# A nanobody against type III pantothenate kinase

An arginine projects from a helix of the target, a type III pantothenate kinase from Sphaerobacteraceae, beside the nanobody's CDR2. CDR3 lies along the loop that follows this helix. Every structure and outcome here comes from prediction, with nothing measured in an experiment.

Target sequence: MLLVLDVSNRQTAVALFDADRSGPWWISTDPNRTADEVGLLLETLLRHRGVDPTRLRGAVLGSVVPALTRTVSQACARYLGLEPLVVGPGVRTGVRVRTDNPREVGPDRIANALAAFRRYGGPAVVVDFSSTTTFDAVSAQGDYLGSAIAPGLDMASGALAQRAAQLREVELLRPERVIGRNTVAAIQSGLVFGFAALVDGIAERMKSELGGGRVIATGPDVGPVQAEARSIDVVDPMLTLDGLHLIWELNAGEGSSR

Starting nanobody, numbered sequentially: QVKLEESGGGSVQAGGSLRLSCAASGHFSNNAIMGWFRQVPGKEREGVARILLSEGRAWYADSVRDRFTISQDNAKNTVYLQMNSLKLEDTAIYYCTLQPVGRSVVGGYPGVWGQGTQVTVSS

Co-folded model of the target and the binder:
Amino acid sequence: MLLVLDVSNRQTAVALFDADRSGPWWISTDPNRTADEVGLLLETLLRHRGVDPTRLRGAVLGSVVPALTRTVSQACARYLGLEPLVVGPGVRTGVRVRTDNPREVGPDRIANALAAFRRYGGPAVVVDFSSTTTFDAVSAQGDYLGSAIAPGLDMASGALAQRAAQLREVELLRPERVIGRNTVAAIQSGLVFGFAALVDGIAERMKSELGGGRVIATGPDVGPVQAEARSIDVVDPMLTLDGLHLIWELNAGEGSSR
Amino acid sequence: QVKLEESGGGSVQAGGSLRLSCAASGHFSNNAIMGWFRQVPGKEREGVARILLSEGRAWYADSVRDRFTISQDNAKNTVYLQMNSLKLEDTAIYYCTLQPVGRSVVGGYPGVWGQGTQVTVSS
């Protein structure tokens, strides 16, 4: 049984990989947590789900929050008796990064590219609806070619509420019509239909540069946009976690992979 | 670089006791996790017990809790598994493991494995 940890800006996903996948379970991402706080959360979560920690043969950690990388590793050692494989420099990823500064590409985006290629083939565009909306281009050979980055849905909604004196934060729901007849409907239209159009526009341009391919969507905020973004071929909520699992397998020794 | 030498396996009647030893040699930090996995032929390996050497904290599988005790002798770089009240289902090959903490992997990731020692419990 493998423990897979994905530390994102807002939430940390916890999953278990065995013959089948269990989870994900979610805890909030708080950079100020101590190793003891994280360790108790992880230990309690596993025990509450009926998982004996001694069944864990390994762990893999992808983190986009530097303050938590060491904290989570220490928590795993002290509370679970495991040292995670931290995805980063010096780790075999199975993905060639063809950008100007390959070290700038986060572990979540590398994991997404690997999983997308292995499950769906290339070329591919991965759209991740998280704190930002990212578009990652994967070649026919599985190479990471580059990206586009847009605001996340929640970021955009918050910006309207903070920066425009007469606007309010609204639920991210599809309005009945694109022409909103009140402020709530107008905001919802711009966010839902506007982001669907943004996704379709960027994905189509990337597919044109790639010579075709599939558009794979992931991330917690895909729901509001999913039905309106016509370019999305597949929604795979487990893409990042599957990619982290594959990276662990590439680095596992013979005795540890069973 | 790191090598693990297991000893103490053998045959015993149900209800009996054995003590396994695992000595670590080579270049490694005392900030490591050591322990045992066991394997019944035709089944997957399962965790039995492990200990964080720096703190002495131990973890036990539910199936061996209160019967098995893991301990360390830091002077000898050795961990012990005291196995009491042995049952037929404890029959397996026992593998010692070592995983470094907070450093680059020593040997293959996720750590180093011993060759295994047979434990056989008979009625």
């Amino acid at each position: 049984m493998l423990l897979v940890l994905d530390v994102s800006n807002r939430q940390t996903a916890v999953a278990l990989f065995d013959a089948d996948r269990s989870g994900p379970w979610w805890i909030s991402t708080d950079p100020n947590r101590t190793a003891d706080e994280v360790g108790l959360l992880l230990e309690t979560l596993l025990r509450h789900r009926g998982v004996d920690p001694t069944r864990l043969r390994g762990a893999v950690l992808g983190s986009v929050v530097p303050a938590l990388t060491r904290t989570v590793s220490q928590a795993c050692a002290r509370y679970l008796g495991l040292e995670p494989l931290v995805v980063g420099p010096g780790v075999r990823t199975g993905v060639r990064v063809r950008t100007d500064n390959p070290r700038e590409v986060g572990p979540d985006r590398i994991a997404n590219a690997l999983a997308a290629f292995r499950r769906y083939g290339g070329p591919a565009v991965v759209v991740d609806f998280s704190s930002t909306t990212t578009f990652d281009a994967v070649s026919a050979q599985g190479d990471y070619l580059g990206s586009a980055i847009a605001p996340g849905l929640d970021m955009a909604s918050g910006a309207l509420a903070q920066r425009a004196a007469q606007l309010r934060e609204v639920e991210l729901l599809r309005p009945e019509r694109v022409i909103g007849r009140n402020t709530v409907a107008a905001i919802q239209s711009g966010l839902v239909f506007g982001f669907a159009a943004l996704v379709d526009g960027i994905a189509e341009r990337m597919k044109s540069e790639l010579g075709g391919g599939r558009v794979i969507a992931t991330g917690p905020d895909v729901g509001p946009v999913q039905a309106e973004a016509r370019s999305i071929d597949v929604v795979d909520p487990m893409l990042t976690l599957d990619g982290l699992h594959l990276i662990w397998e590439l680095n596992a020794g013979e005795g540890s992979s069973r | 670089q790191v090598k693990l030498e297991e000893s103490g396996g053998g045959s015993v009647q149900a209800g009996g006791s054995l003590r396994l030893s695992c000595a670590a040699s080579g270049h490694f930090s005392n900030n490591a996790i050591m322990g045992w996995f066991r394997q019944v032929p035709g089944k997957e390996r399962e965790g039995v017990a492990r200990i964080l050497l720096s703190e002495g904290r131990a973890w036990y599988a539910d199936s061996v809790r209160d019967r098995f005790t893991i301990s360390q002798d830091n002077a000898k770089n050795t961990v012990y598994l005291q196995m009491n009240s042995l049952k037929l289902e404890d029959t397996a090959i026992y593998y010692c493991t070592l995983q470094p903490v907070g450093r680059s992997v020593v040997g293959g990731y996720p750590g180093v494995w011993g060759q295994g020692t047979q434990v056989t419990v008979s009625s």

## The helix end and the loop beyond

Step 1 makes E55Q in CDR2, where the binder's Glu55 packs against target Arg78 and forms a salt bridge with it. Predicted affinity is essentially unchanged, and the starting design remains the running best. The neutral glutamine only grazes Arg78, so the salt bridge seems dispensable in this setting.

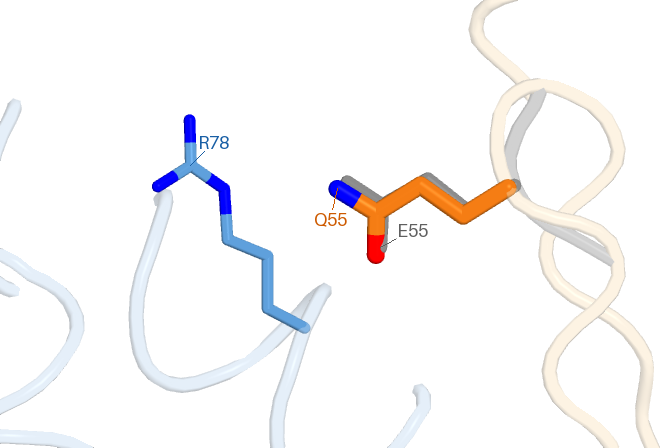
E55Q beside target Arg78, with the old side chain gray, the new one orange and target residues blue. These views use one predicted model apiece and draw its polar contacts as dashes; the text goes by what most predictions agree on, which may be fewer bonds.

Step 2 tries Q99R in CDR3. The binder's Gln99 rests against target Glu83 and hydrogen-bonds to its backbone. Predicted affinity falls, and the substitution is dropped. Despite the nearby acid, arginine finds no lasting contact, which suggests that glutamine's fit to the backbone matters more than an opposite charge.

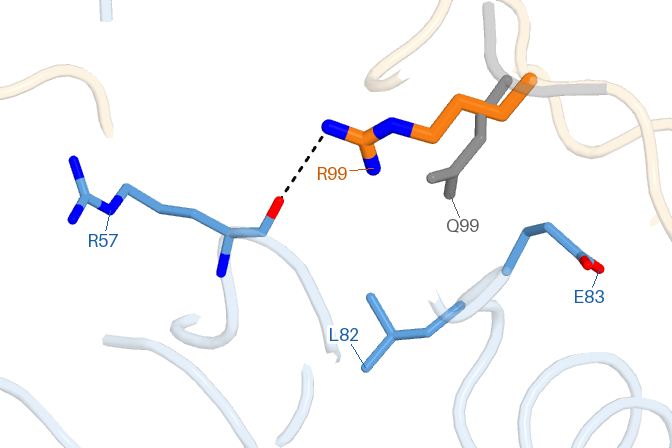
Q99R with target Arg57, Leu82 and Glu83.

Step 3 combines R57W, Q99V and G102K. The binder's Arg57 pairs with target Glu43 and bonds to the Arg78 backbone, while its Gln99 and Gly102 both hydrogen-bond to target Glu83. Predicted affinity is far lower, and the variant cannot be placed reliably. Disturbing polar contacts in both loops may explain this, though no single substitution can be blamed.

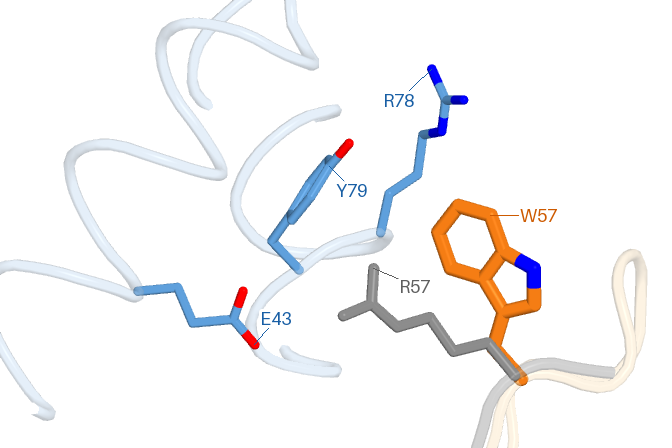
R57W laid onto the earlier pose, with target Glu43, Arg78 and Tyr79.

Step 4 pairs G102H with Y109M. The binder's Gly102 bonds through its backbone to target Glu83; its Tyr109 packs on target Leu85 and bonds to the backbones of Ala59, Glu83 and Gly253. Predicted affinity is lower, so neither is kept. In a shifted pose, histidine merely brushes Glu83 and methionine makes no stable contact. The lost hydrogen bonds are a plausible cause.

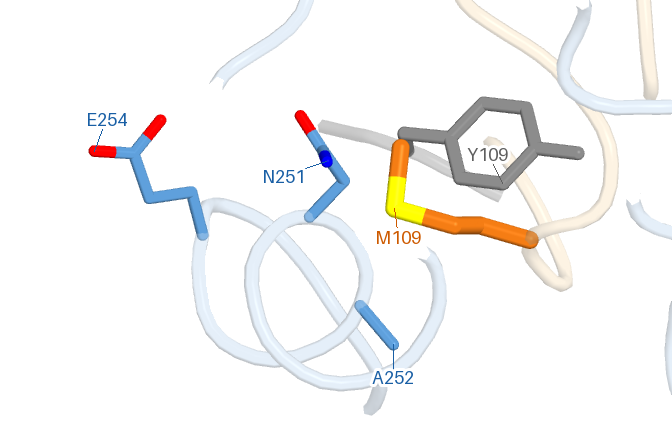
Y109M with target Asn251, Ala252 and Glu254, the old binder laid onto the new pose.

## CDR2 and CDR3 around target residues 77 to 83

Step 5 makes W59V in CDR2. The binder's Trp59 covers target Arg78, Tyr79, Leu80 and Gly81 and hydrogen-bonds to the Tyr79 backbone. Predicted affinity rises, and this becomes the running best. Valine still packs on Tyr79, Leu80 and Gly81. The binder's Leu52 now reaches target Ala77, and its Arg57 pairs with target Asp36, although it also nears the like-charged Arg78. The binder's Arg50 loses some contacts. A smaller hydrophobic side chain probably lets CDR2 settle more comfortably against the helix end.

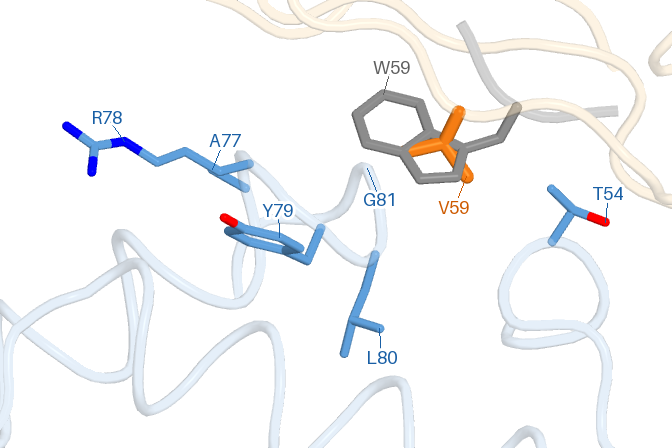
W59V with target Thr54 and Ala77 through Gly81.

Step 6 introduces V59D, V101A and Y109K. The binder's Val59 sits on target Tyr79 to Gly81, and its Val101 on target Glu83. Its Tyr109 now only skims the target, around Leu85 and the C-terminal helix. Predicted affinity falls sharply, with no dependable pose, and all three are discarded. Burying aspartate where valine packed could be costly, but that effect is not isolated.

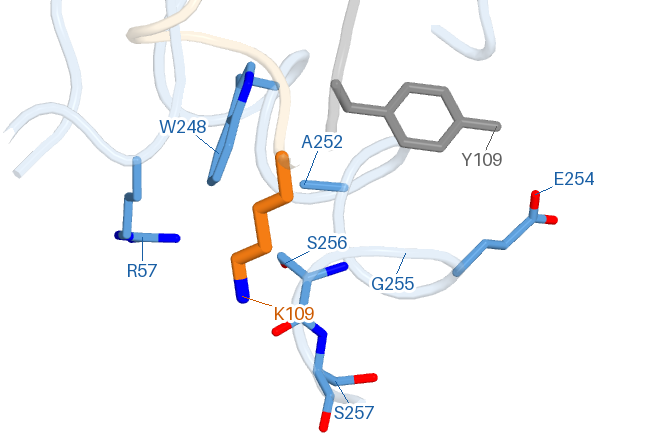
Y109K laid onto the earlier pose, with target Arg57, Trp248, Ala252 and Glu254 through Ser257.

Step 7 brings together I33F, R57L and R103V. In CDR1, the binder's Ile33 packs on target Ala77, Gly81 and Leu82. Its Arg57 engages target Asp36, Arg78 and Tyr79, while its Arg103 has no regular partner. Predicted affinity is much lower, and the binding position becomes uncertain. Phenylalanine may crowd the helix end, and leucine cannot form a salt bridge.

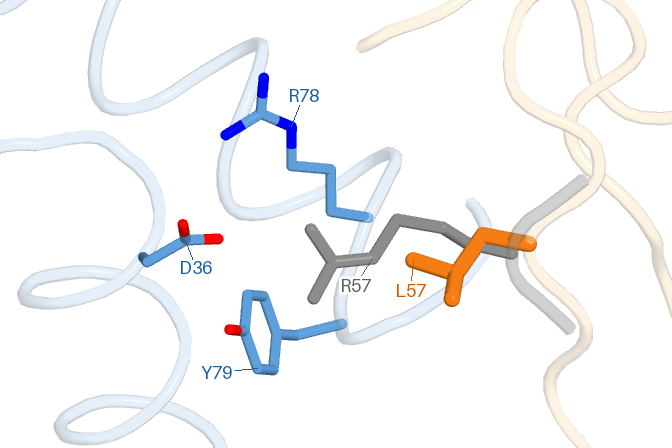
R57L laid onto the earlier pose, with target Asp36, Arg78 and Tyr79.

Step 8 tests I33R, G102S and Y109K. The binder's Ile33 lies on the same nonpolar patch, and its Gly102 and Tyr109 touch the target only lightly. Predicted affinity falls steeply, again without a trustworthy pose. Arginine seems poorly suited to that patch, though the other substitutions may contribute.

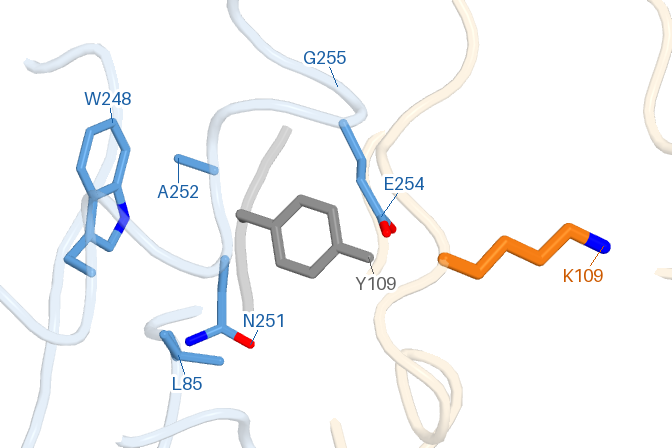
Y109K laid onto the earlier pose, with target Leu85, Trp248, Asn251, Ala252, Glu254 and Gly255.

## Target Arg78 and Glu83

Step 9 makes E55D, P100D and G108H. The binder's Glu55 pairs with target Arg78, its Pro100 grazes target Glu83, and its Gly108 has no steady partner. Predicted affinity is far lower. The pose moves: the shorter Asp55 hardly reaches Arg78, and Asp100 holds no contact. His108 gains a bond to the backbone of target Gly253. Replacing proline may loosen CDR3, besides placing an acid near Glu83.

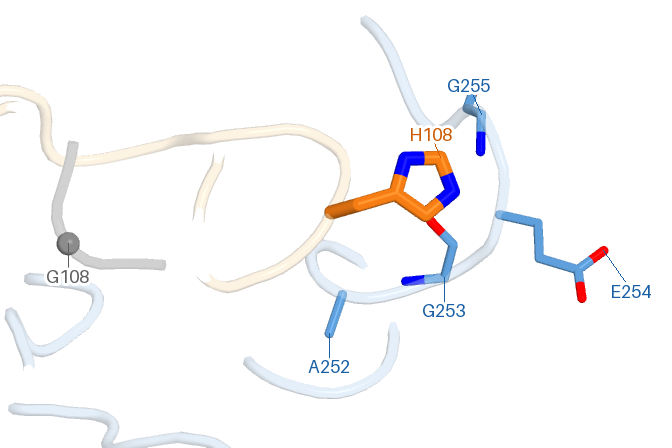
G108H with target Ala252 through Gly255, the old binder laid onto the new pose.

Step 10 combines E55D with P100L and V101G. Again the binder's Glu55 starts paired with target Arg78, while its Pro100 brushes target Glu83 and Val101 packs against it. Predicted affinity falls a long way. The binder shifts, Asp55 and Gly101 make only faint contact, Leu100 makes none that lasts, and the binder's Gly47 loses a backbone bond to target Thr54. Since step 1 tolerates losing the salt bridge, a more flexible CDR3 may be the larger problem.

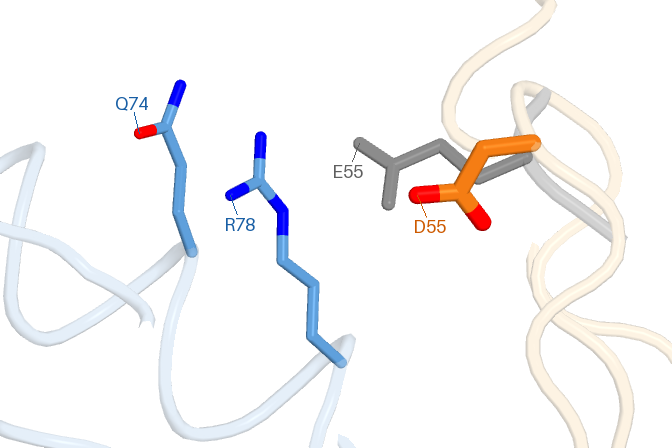
E55D with target Gln74 and Arg78.

Step 11 applies E55F, R57Q and Q99H. The binder's Glu55 and Arg57 form salt bridges with target Arg78 and Asp36, respectively, and its Gln99 bonds to the target Glu83 backbone. Predicted affinity is much lower, and no reliable pose emerges. Losing both charge pairs while altering Gln99 probably removes too much at once. The W59V design remains the running best.

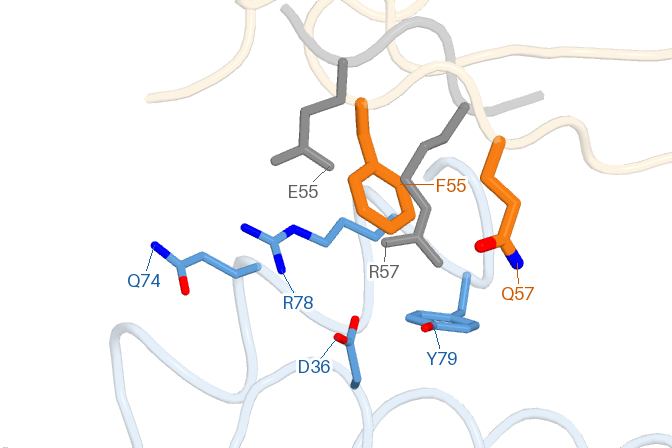
R57Q and E55F with target Asp36, Gln74, Arg78 and Tyr79.

## The CDR3 tip and the CDR2 face

Step 12 makes S104G and V106P in CDR3, where neither original residue contacts the target consistently. Predicted affinity is higher, and both enter the running best. Gly104 just reaches target Pro84, and Pro106 brushes target Asn251. Such faint contacts do not explain the gain; glycine and proline may together favor a suitable turn.

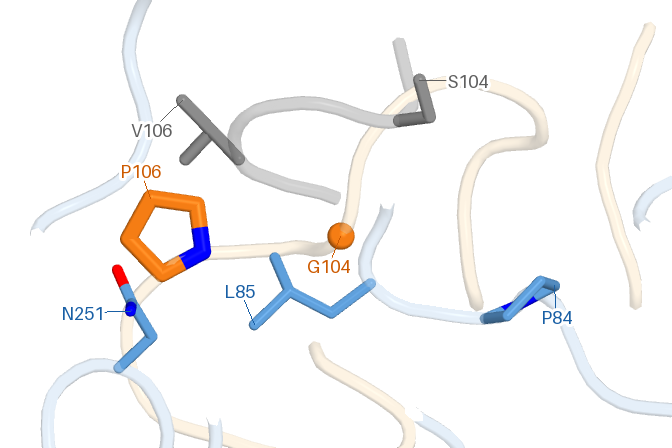
S104G and V106P with target Pro84, Leu85 and Asn251, the old binder laid onto the new pose.

Step 13 pairs R57W with V59Y. The binder's Arg57 bridges to target Asp36 and packs on Arg78, while its Val59 rests on target Tyr79 to Gly81. Predicted affinity falls heavily, and the pair is rejected. Both rings pack on Arg78, and tyrosine bonds to its backbone, but the Asp36 salt bridge is gone. The pose shifts, adding framework contacts while the binder's Arg50, Leu52 and Glu55 lose packing. Excess bulk in CDR2 is a likely cause, consistent with step 5.

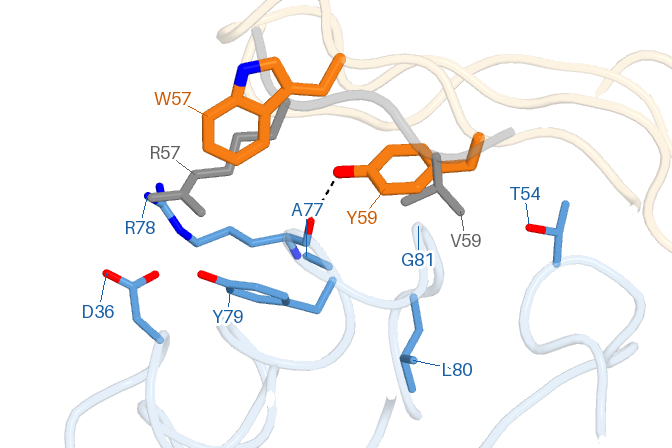
V59Y and R57W with target Asp36, Thr54 and Ala77 through Gly81.

Step 14 introduces R103Q, G108P and G111R in CDR3. The binder's Arg103 grazes target Pro89, its Gly108 shares a backbone bond with target Ala252, and its Gly111 has no stable contact. Predicted affinity rises, and all three are kept. In the shifted pose, Gln103 brushes target Arg70 and Glu83, Pro108 packs on target Leu85, and Arg111 bonds to the backbone of target Arg57. The binder's Pro106 gains packing on target Gly88 and Pro89, and its Gly107 gains a backbone bond to target Val86, while its Tyr109 leaves target Arg57 and Gly58. CDR3 appears to fit this stretch more closely, though the credit cannot be divided.

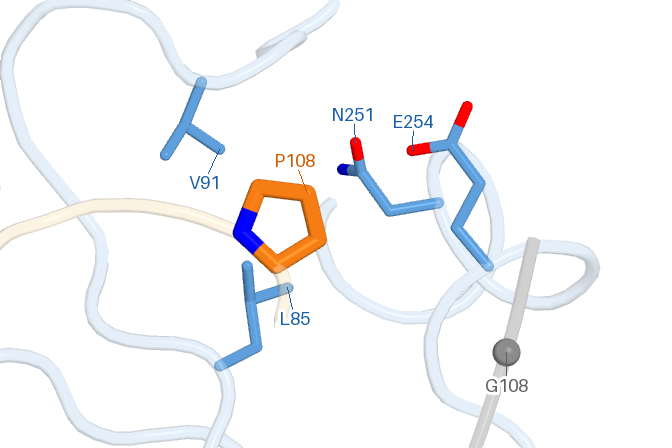
G108P with target Leu85, Val91, Asn251 and Glu254, the old binder laid onto the new pose.

## The interface as a whole

The best design carries W59V, R103Q, S104G, V106P, G108P and G111R. Its interface is modelled with confidence, and its predicted affinity is far higher than the starting nanobody's.

Final nanobody: QVKLEESGGGSVQAGGSLRLSCAASGHFSNNAIMGWFRQVPGKEREGVARILLSEGRAVYADSVRDRFTISQDNAKNTVYLQMNSLKLEDTAIYYCTLQPVGQGVPGPYPRVWGQGTQVTVSS

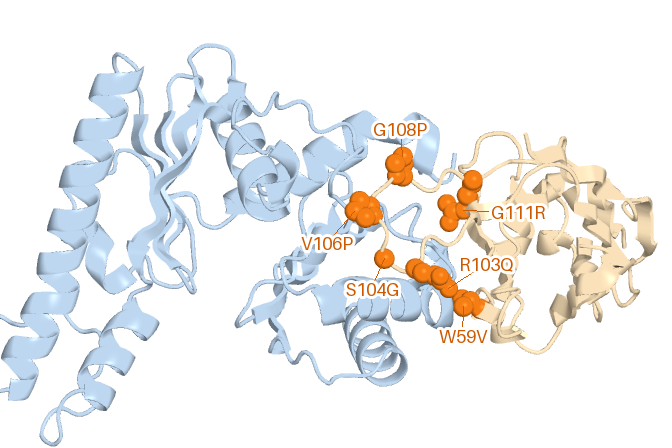
The final complex, with the target pale blue, the binder pale orange and side chains that differ from the start as orange spheres.

The predictions favor compact hydrophobic side chains against target Ala77 to Leu82: valine at binder position 59 and, on less direct evidence, isoleucine at 33. They favor glutamine over arginine at 99, bonded to the target Glu83 backbone. Binder Arg57, paired with target Asp36, looks worth keeping, although it is only ever replaced alongside other residues. The charge at binder position 55 seems less important.

Along target Leu85 to Pro89, the predictions favor a CDR3 with glycine at 104 and prolines at 106 and 108, supported by Arg111 reaching the target backbone. They disfavor combinations that put large rings at binder positions 57 and 59, add charge at 33 or 59, replace Pro100, or remove several polar contacts together.